The nanobody covered a helical patch on the large ribosomal subunit protein uL30 from Sulfurisphaera tokodaii. Two separate stretches of the target chain formed this surface, which mixed aromatic, aliphatic, polar and charged side chains.

Target sequence: MTRLLGIIRIRGYAGTPWYIQDTLKMLRLPRRFNAMVYEDSSSIRGMLKIAEPYITWGELNEEGLKLLLTRLHTKIGNLKITDDILKSQLKIESYNLFVKKIMDGEIKLHKLDDYFKLPIRLHPPSGGFKGKINRPFSVKGEFGYRGEKINELIKRMV

Starting nanobody (VHH) sequence: QVQLQESGGGLVQPGGSLRLSCAASGFTDSVLYESWVRQAPGEGREWVSAINVTNGGLYYADSVKGRFTIARDNVKNTLYLLMDSLKSDDTAVYYCARIVIDEVRGRAFIIWGQGTQVTVSS

Predicted structure:
């Protein structure tokens, strides 16, 4: 029922119109290789279209979410997520329960910036981009909607 | 469909002031930004100022910062641009523009007004 979108910024600033820059700020993607997770909505889709030449996105599955979470760190102490941290700070008994609650929409990851550093910072993709970053994914480039293939890209960026 | 109509342009001496208004009529889509854009003769369009409707954040181009003030009257659904210390370089047609989201189709687009002429000359 709830669809999660993984959104990654893949291009820097040069020549970016002001409203695209502001939209990227609203999406919390101020820098290249930043990633965020949002629930699919008409409002989010509108913002994605405004920022489309600078980002790529698609439907996040459980494996993709787990990969992103390996890059998530606590705001205080810069620690990776463990069962102990989830239990003590969020009163969530386990990592698997945390993942399930995010996938179900019960927990909204983008609202946890009191606990974690957001956006998530990814590495450049191993093996580089397969297409040109200034062309849409739909015509063998890299930007824009890529569907479930966002999870394959995330795998190469963690 | 929203329609935008600018007013308040005219001829003014250097150092003078003008207040531009942009009245909106019709149904309002999800508005993300309200803005002013100008086009001088033989030039491209330049984004002058804007309001982020979601958070109230303001944008001013470096060329107008400190001289121009953008404001919105939510009751009248009217956008203003208060222009002080006008220079000859400010001579242009000024357009208001809304960046909106079509909630049904999930698309973004820009609604443009018809423009109002501002001329700064001695």
């Amino acid at each position: 029922m709830t669809r999660l979108l993984g959104i990654i910024r893949i291009r820097g600033y040069a020549g970016t119109p002001w409203y695209i820059q502001d939209t990227l700020k609203m999406l919390r993607l101020p820098r290249r290789f930043n990633a965020m997770v949002y629930e699919d909505s008409s409002s989010i889709r509108g913002m994605l279209k405004i920022a489309e030449p600078y980002i790529t996105w698609g439907e996040l599955n459980e494996e993709g979410l787990k990969l992103l979470l390996t890059r998530l760190h606590t705001k205080i102490g810069n620690l990776k997520i463990t069962d102990d941290i989830l239990k003590s700070q969020l009163k969530i008994e386990s990592y698997n329960l945390f993942v399930k609650k995010i996938m179900d929409g019960e927990i909204k990851l983008h609202k946890l910036d009191d606990y974690f550093k957001l956006p998530i910072r990814l590495h450049p993709p191993s093996g580089g981009f397969k297409g040109k970053i200034n062309r849409p994914f739909s015509v063998k480039g890299e930007f824009g909607y890529r569907g479930e293939k966002i999870n394959e890209l995330i795998k190469r960026m963690v | 469909q929203v329609q935008l109509q600018e007013s308040g342009g005219g001829l003014v001496q250097p150092g003078g002031s003008l207040r531009l208004s942009c009245a909106a009529s019709g149904f309002t889509d999800s508005v993300l930004y309200e803005s002013w854009v100008r086009q001088a003769p033989g030039e491209g369009r330049e984004w002058v100022s804007a309001i982020n409707v979601t958070n109230g954040g303001l944008y001013y181009a470096d060329s107008v910062k400190g001289r121009f003030t953008i404001a919105r009257d939510n009751v009248k659904n009217t956008l203003y641009l208060l222009m002080d210390s006008l220079k000859s370089d400010d001579t242009a047609v000024y357009y208001c523009a809304r960046i909106v989201i079509d909630e049904v189709r999930g698309r973004a687009f820009i609604i443009w007004g018809q423009g109002t002429q501002v001329t700064v000359s001695s």

One stretch supplied target Trp18, Tyr19, Asp22, Thr23 and Met26, and the other Ser43, Gly46, Met47, Lys49 and Ile50. Numbering is sequential along each chain and follows no antibody scheme. All structures, and all verdicts on whether binding rose, fell or held, were computed rather than measured.

Each step made one or two substitutions in the running best. At first that was the starting nanobody, which could not be placed reliably on the target.

## Step 1: Gly106 to Thr

Binder Gly106 in CDR3, which had no assignable contacts, became Thr. The predicted effect on binding was null, and the variant ranked as poorly as the start. It still lacked a dependable position on the target, so the starting design stayed.

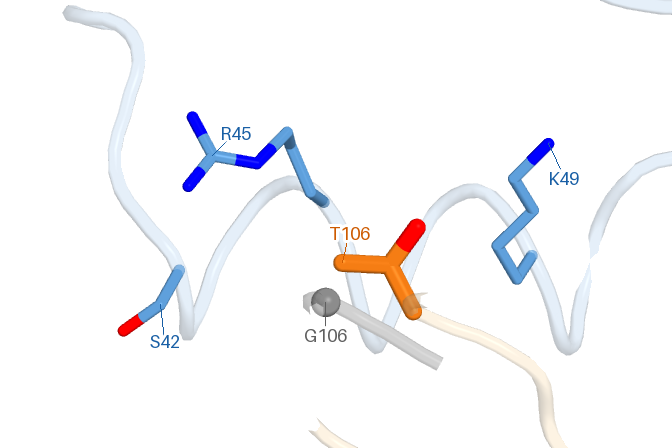
Gly106 to Thr near target Ser42, Arg45 and Lys49, with the old residue in gray, the new one in orange and target residues in blue. Only one of the repeated predictions is pictured each time, with dashes for its possible hydrogen bonds; a bond that most other predictions lack is treated as absent in the text.

## Step 2: Asn52 to Leu

Binder Asn52 in CDR2, also without known partners, became the similarly sized but nonpolar Leu. Had this been adopted, the target would have been held just as poorly, according to the prediction. No credible binding geometry emerged, and the start remained the running best.

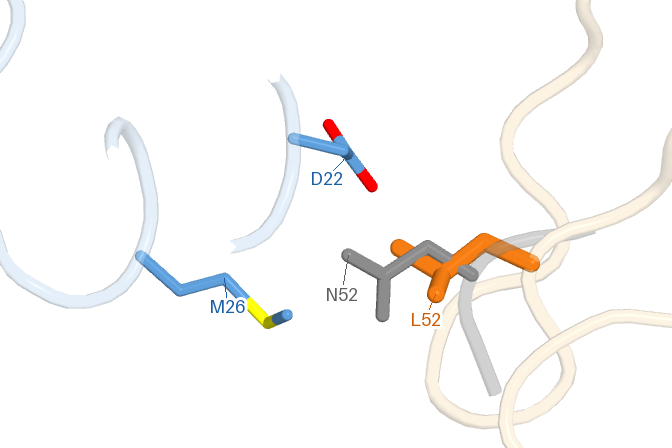
Asn52 to Leu beside target Asp22 and Met26.

## Step 3: Thr54 to Leu

Binder Thr54, another CDR2 residue with no defined contacts, became Leu. The modelled interaction benefited greatly, and this variant became the running best.

The nanobody now had a credible position, with Leu54 grazing target Met26, Ser43 and Met47. A larger, nonpolar side chain probably suited the two methionines better than a hydroxyl did, although such light contact hardly explained the size of the gain.

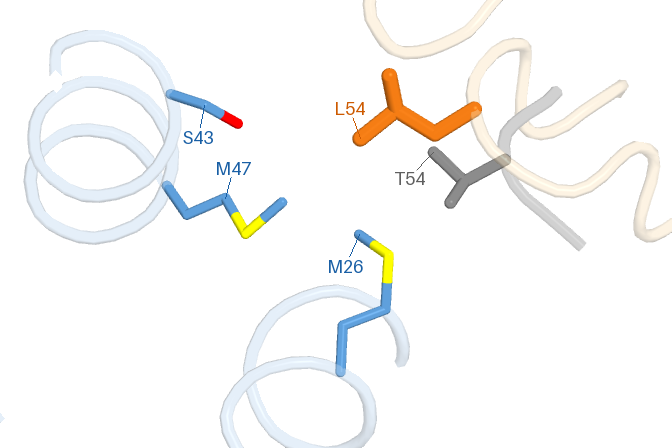
Thr54 to Leu with target Met26, Ser43 and Met47.

## Step 4: Ile99 to Val

Binder Ile99 in CDR3, which rested against target Tyr19, was shortened to Val. The computed effect on binding was about neutral, so Ile99 stayed. Val99 lay against target Ile50 instead, suggesting that one hydrophobic contact had been traded for another of similar worth.

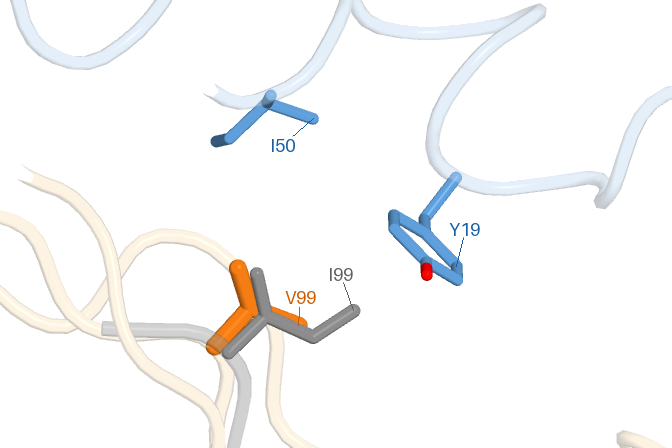
Ile99 to Val with target Tyr19 and Ile50.

## Step 5: Tyr33 to Thr

Binder Tyr33 in CDR1 became Thr. The tyrosine had sat against target Trp18, Tyr19 and Asp22 and formed hydrogen bonds to Asp22 and Thr23, including the Thr23 backbone. With this substitution, the target was expected to be held far more weakly, and Tyr33 was kept.

The variant could no longer be placed reliably. Threonine also has a hydroxyl, but presumably could neither reach the same partners nor fill the space left by the ring.

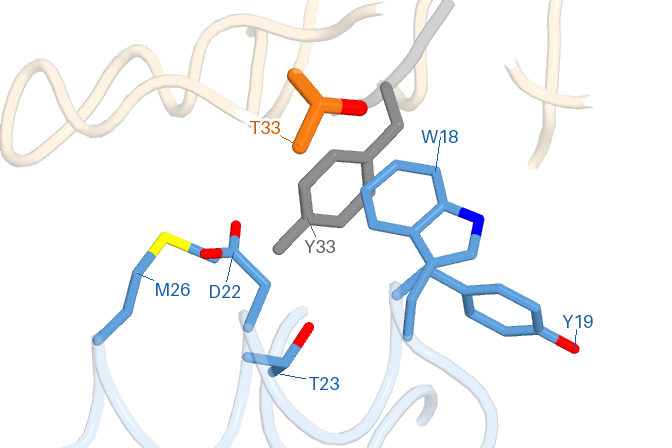
Tyr33 to Thr among target Trp18, Tyr19, Asp22, Thr23 and Met26.

## Step 6: Leu32 to Phe and Ile101 to Val

Binder Leu32 in CDR1, which touched target Met26 and Ile50, became Phe. Binder Ile101 in CDR3, which touched target Gly46, became Val. The predicted interaction benefited, and both substitutions were carried forward.

Phe32 covered target Gly46 and Ile50, while Val101 met Gly46, Lys49 and Ile50. Elsewhere, binder Leu54 settled onto target Met26 and Met47, and binder Ser35 reached target Trp18. Binder Trp47 lost target Tyr19, and binder Tyr59 lost target Trp18. Glycine leaves a shallow hollow on a helix, which a flat ring and a compact neighbor may have filled well. This step alone could not divide the credit.

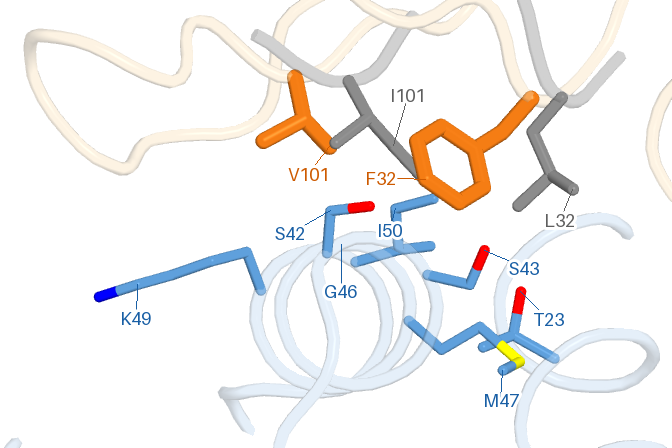
Leu32 to Phe and Ile101 to Val with target residues including Gly46, Met47, Lys49 and Ile50.

## Step 7: Tyr59 to Lys and Ala108 to Asp

Binder Tyr59 in CDR2, which touched and hydrogen-bonded to target Asp22, became Lys. Binder Ala108 in CDR3, which lay on target Ile50, became Asp. The predicted effect on binding was strongly unfavorable, and neither was kept.

No trustworthy arrangement remained. Putting a carboxylate against the nonpolar target Ile50 was a plausible cause, but the lysine could also have contributed.

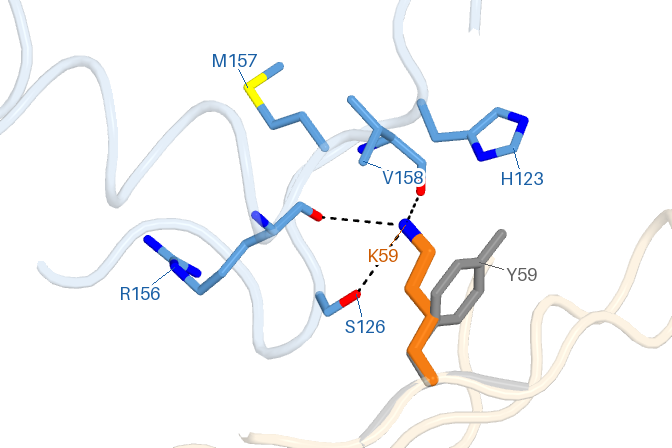
Tyr59 to Lys, with the old binder laid onto the new pose, near target His123, Ser126, Arg156, Met157 and Val158.

## Step 8: Tyr59 to Asn

Binder Tyr59, with its packing and hydrogen bond to target Asp22, was changed on its own to Asn. Had this been adopted, the modelled grip on the target would have been about equally tight. The running best was unchanged.

Asn59 only brushed target Asp22. Binder Asn52 gained contact with target Met26, and the backbone of binder Gly106 lost its hydrogen bond to target Lys49. The tyrosine's contacts seemed dispensable.

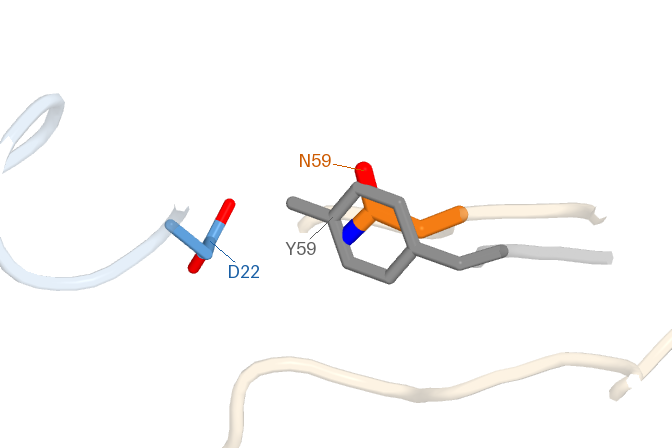
Tyr59 to Asn beside target Asp22.

## Step 9: Val101 to Ile

Binder Val101, in contact with target Gly46, Lys49 and Ile50, went back to Ile. The computed interaction suffered badly, so Val101 stayed.

One extra carbon left the nanobody without a reliable placement. Ile101 had been accommodated while binder position 32 was Leu, so the likely trouble was crowding when Ile101 and Phe32 both approached target Gly46.

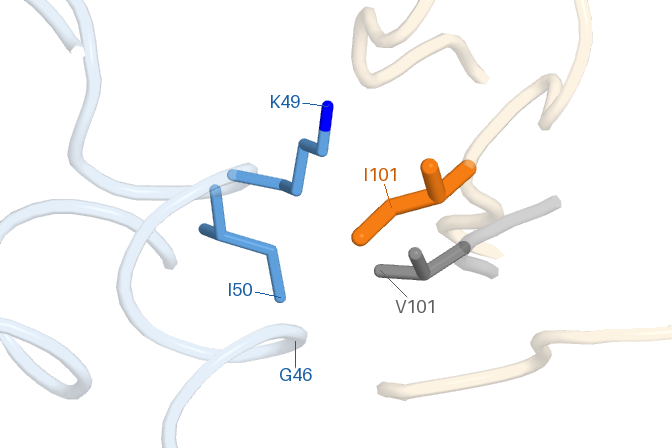
Val101 to Ile with target Gly46, Lys49 and Ile50.

## Step 10: Asn52 to Tyr and Ile110 to Leu

Binder Asn52, hydrogen-bonded to target Asp22, became Tyr. Binder Ile110 in CDR3, which leaned on target Tyr19, became Leu. The expected effect on binding was very unfavorable, and the pair was dropped.

The resulting complex was too uncertain to read contacts from. Tyrosine may have been too bulky for the space beside target Asp22, or leucine's different branching may have fitted target Tyr19 poorly. The two effects were not separated.

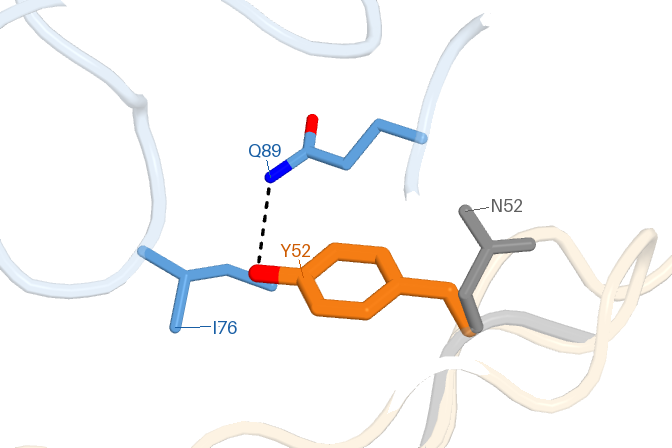
Asn52 to Tyr, with the old binder laid onto the new pose, near target Ile76 and Gln89.

## Step 11: Gly106 to Asp

Binder Gly106, whose backbone hydrogen-bonded to target Lys49, became Asp. With this substitution the target was predicted to be held more tightly, and the variant became the running best.

Asp106 lay against target Lys49 and formed a salt bridge with it, while binder Asn52 picked up target Met26. Giving the lysine a polar side chain to meet probably helped, and replacing glycine may also have steadied the loop.

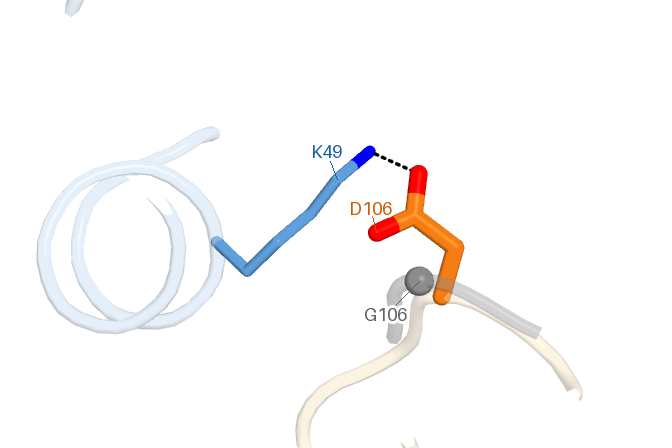
Gly106 to Asp beside target Lys49.

## Step 12: Glu34 to Met

Binder Glu34 in CDR1, which made no consistent target contact, became Met. The modelled interaction was essentially unaffected, and Glu34 stayed. Met34 found no regular partner either, which probably explained why losing the charge mattered little. Neighboring binder Tyr33 added a contact with target Ile50.

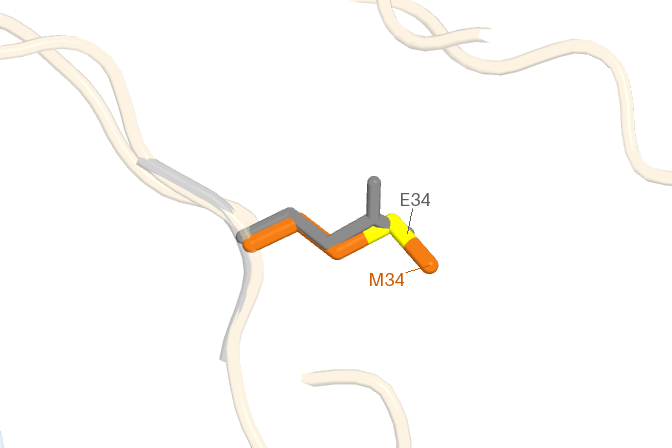
Glu34 to Met, with no target residue close enough to draw.

## Step 13: Ser30 to Thr

Binder Ser30 in CDR1, likewise without a lasting target contact, became Thr. The predicted effect on binding was close to null, and Ser30 was retained.

Thr30 also stayed off the target, so its extra methyl presumably had little to do. New contacts from binder Leu54 to target Ser43 and from binder Ala108 to target Lys49 brought no evident advantage.

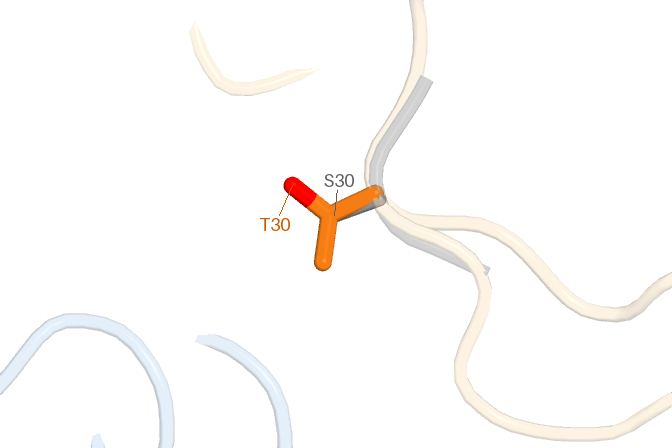
Ser30 to Thr, with no target residue within drawing range.

## Step 14: Asp106 to Asn

Binder Asp106, which touched and salt-bridged target Lys49, became its neutral counterpart, Asn. Had it been adopted, the target would have been held about as tightly, by the computed ranking. Asp106 stayed.

Asn106 still rested on target Lys49 and made a backbone hydrogen bond to it. Binder Tyr33 and Ala108 gained target Ile50 and Lys49, respectively, while binder Asn52 and Val101 lost target Met26 and Lys49. The charge therefore seemed optional as long as a side chain engaged the lysine.

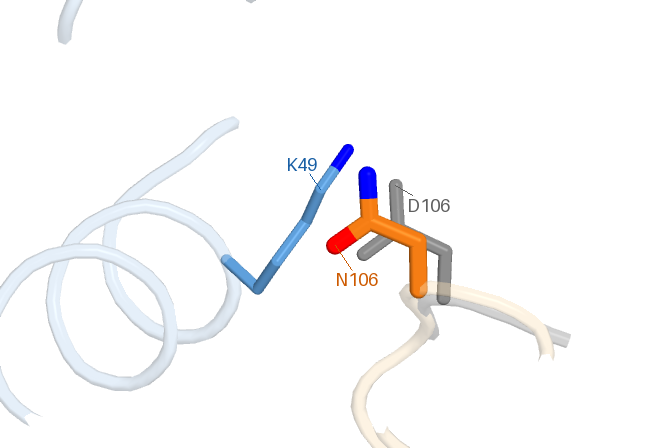
Asp106 to Asn beside target Lys49.

## Step 15: Ala50 to Ile

Binder Ala50 in CDR2, which sat against target Trp18, was enlarged to Ile. The predicted interaction was little affected, and Ala50 was kept.

The new isoleucine still touched target Trp18, as binder Tyr59 now did. Binder Ser35 and Trp47 lost that ring, with Trp47 meeting target Tyr19 instead, and binder Asn52 lost target Met26. The added bulk apparently redistributed the packing without improving it.

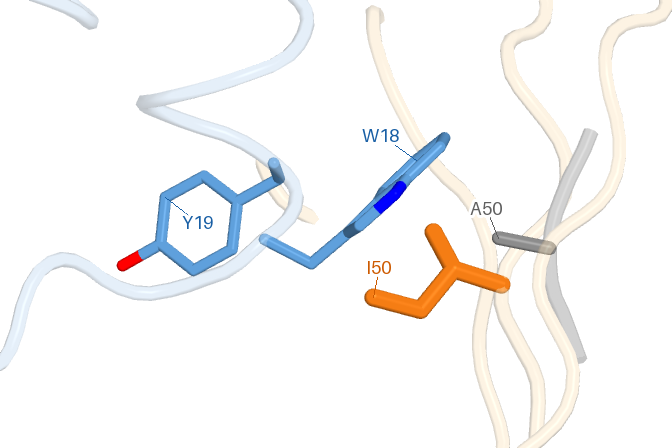
Ala50 to Ile with target Trp18 and Tyr19.

## Step 16: Tyr33 to Trp and Ile99 to Leu

Binder Tyr33 became Trp, and binder Ile99 became Leu. The tyrosine had touched target Trp18, Tyr19 and Asp22, hydrogen-bonding to Asp22, Thr23 and the backbones of Tyr19 and Thr23. The isoleucine had touched target Trp18, Tyr19 and Ile50. The computed effect on binding was severely unfavorable, and both were discarded.

The nanobody lost its defined position. Tryptophan is larger than tyrosine and lacks its hydroxyl, so it plausibly broke the hydrogen-bond network, though Leu99 could not be cleared of blame.

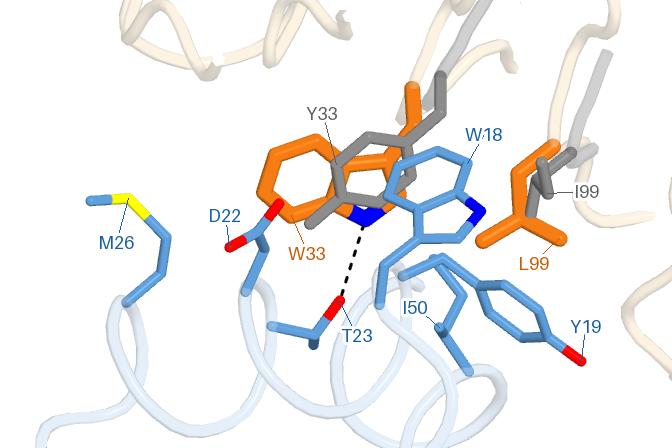
Tyr33 to Trp and Ile99 to Leu among target Trp18, Tyr19, Asp22, Thr23, Met26 and Ile50.

## Step 17: Phe32 to Leu

Binder Phe32, which covered target Gly46 and Ile50, went back to Leu. With this substitution the target was expected to be held far more weakly, so Phe32 stayed.

Leu32 kept target Ile50 but missed Gly46. Binder Ser35, Asn52 and Leu54 lost target Trp18, Met26 and Met47, respectively, while binder Trp47, Tyr59 and Ala108 gained target Tyr19, Trp18 and Lys49. The ring probably helped seat the whole interface. Together with step 9, this suggested that Phe32 and Val101 worked as a pair.

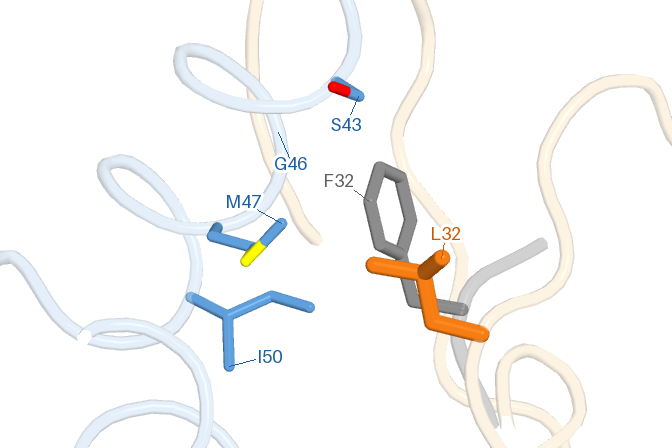
Phe32 to Leu with target Ser43, Gly46, Met47 and Ile50.

## Step 18: Leu54 to Ile

Binder Leu54, nestled against target Met26 and Met47, became its isomer Ile. The modelled interaction was largely unaffected, and Leu54 remained.

Ile54 only skimmed target Met26. Binder Tyr59 gave up its packing and hydrogen bond with target Asp22 for contact with Trp18, and binder Val101 lost target Lys49. Hydrophobic character seemed to matter more at position 54 than an exact fit.

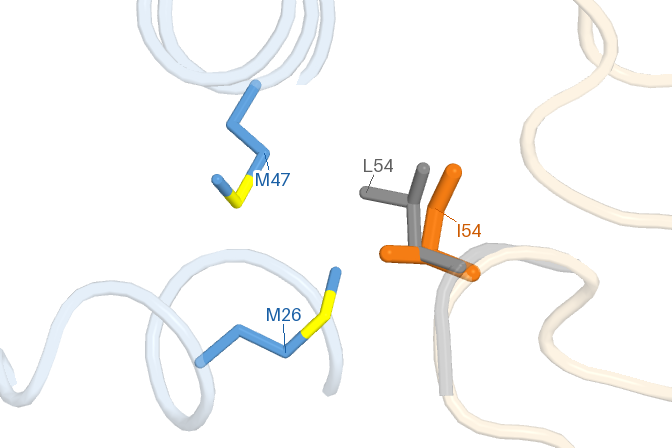
Leu54 to Ile with target Met26 and Met47.

## Step 19: Ile99 to Val

Binder Ile99, by now touching target Trp18, Tyr19 and Ile50, was again shortened to Val. The predicted effect on binding was roughly null, and Ile99 was retained.

Val99 kept target Tyr19 and Ile50 but not Trp18. Binder Ala108 gained target Lys49, and binder Asn52 lost target Met26. As in step 4, the smaller branched side chain appeared sufficient.

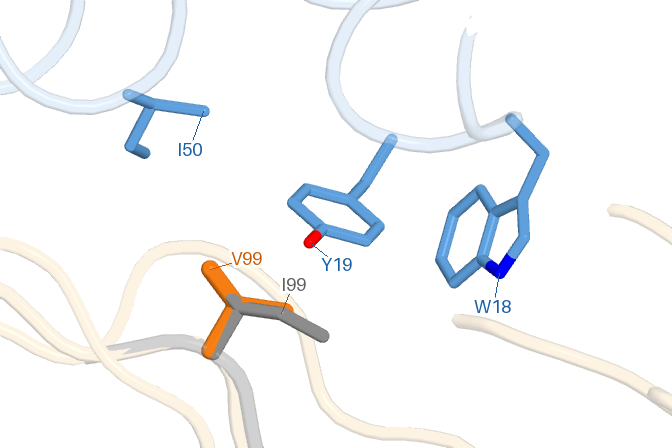
Ile99 to Val with target Trp18, Tyr19 and Ile50.

## The overall best

The best design of the series was the variant from step 11, carrying Leu32 to Phe, Thr54 to Leu, Ile101 to Val and Gly106 to Asp. It ranked far above the start, and its interface was predicted with moderate confidence.

Final nanobody sequence: QVQLQESGGGLVQPGGSLRLSCAASGFTDSVFYESWVRQAPGEGREWVSAINVLNGGLYYADSVKGRFTIARDNVKNTLYLLMDSLKSDDTAVYYCARIVVDEVRDRAFIIWGQGTQVTVSS

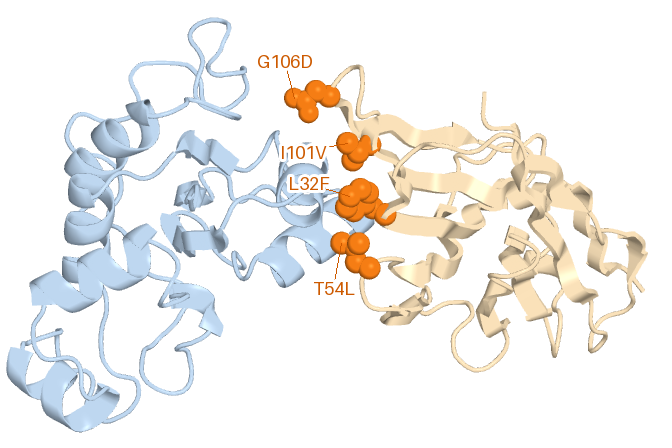
The whole final complex, with the target in pale blue, the binder in pale orange and the side chains that differ from the start as orange spheres.

## What this target wants from a binder

Against target Trp18, Tyr19, Asp22 and Thr23, the predictions favored tyrosine at binder position 33, where it supplied both ring packing and hydrogen bonds. Over target Gly46 and Ile50, they favored binder Phe32 together with the compact Val101. They also preferred a hydrophobic Leu or Ile at binder position 54, near the target methionines, and Asp or Asn at binder position 106, against target Lys49.

Other binder positions allowed more freedom. Ile or Val at 99, Ala or Ile at 50, and Tyr or Asn at 59 ranked alike, as did the residues tried at the noncontacting positions 30 and 34.

The predictions argued against shrinking binder Tyr33 to Thr and against undoing either half of the Phe32 and Val101 pair. They also disfavored the binder combinations Lys59 with Asp108, Tyr52 with Leu110, and Trp33 with Leu99. None of those pairs was separated, but they suggested caution about adding charge against nonpolar target surface or bulk around target Asp22.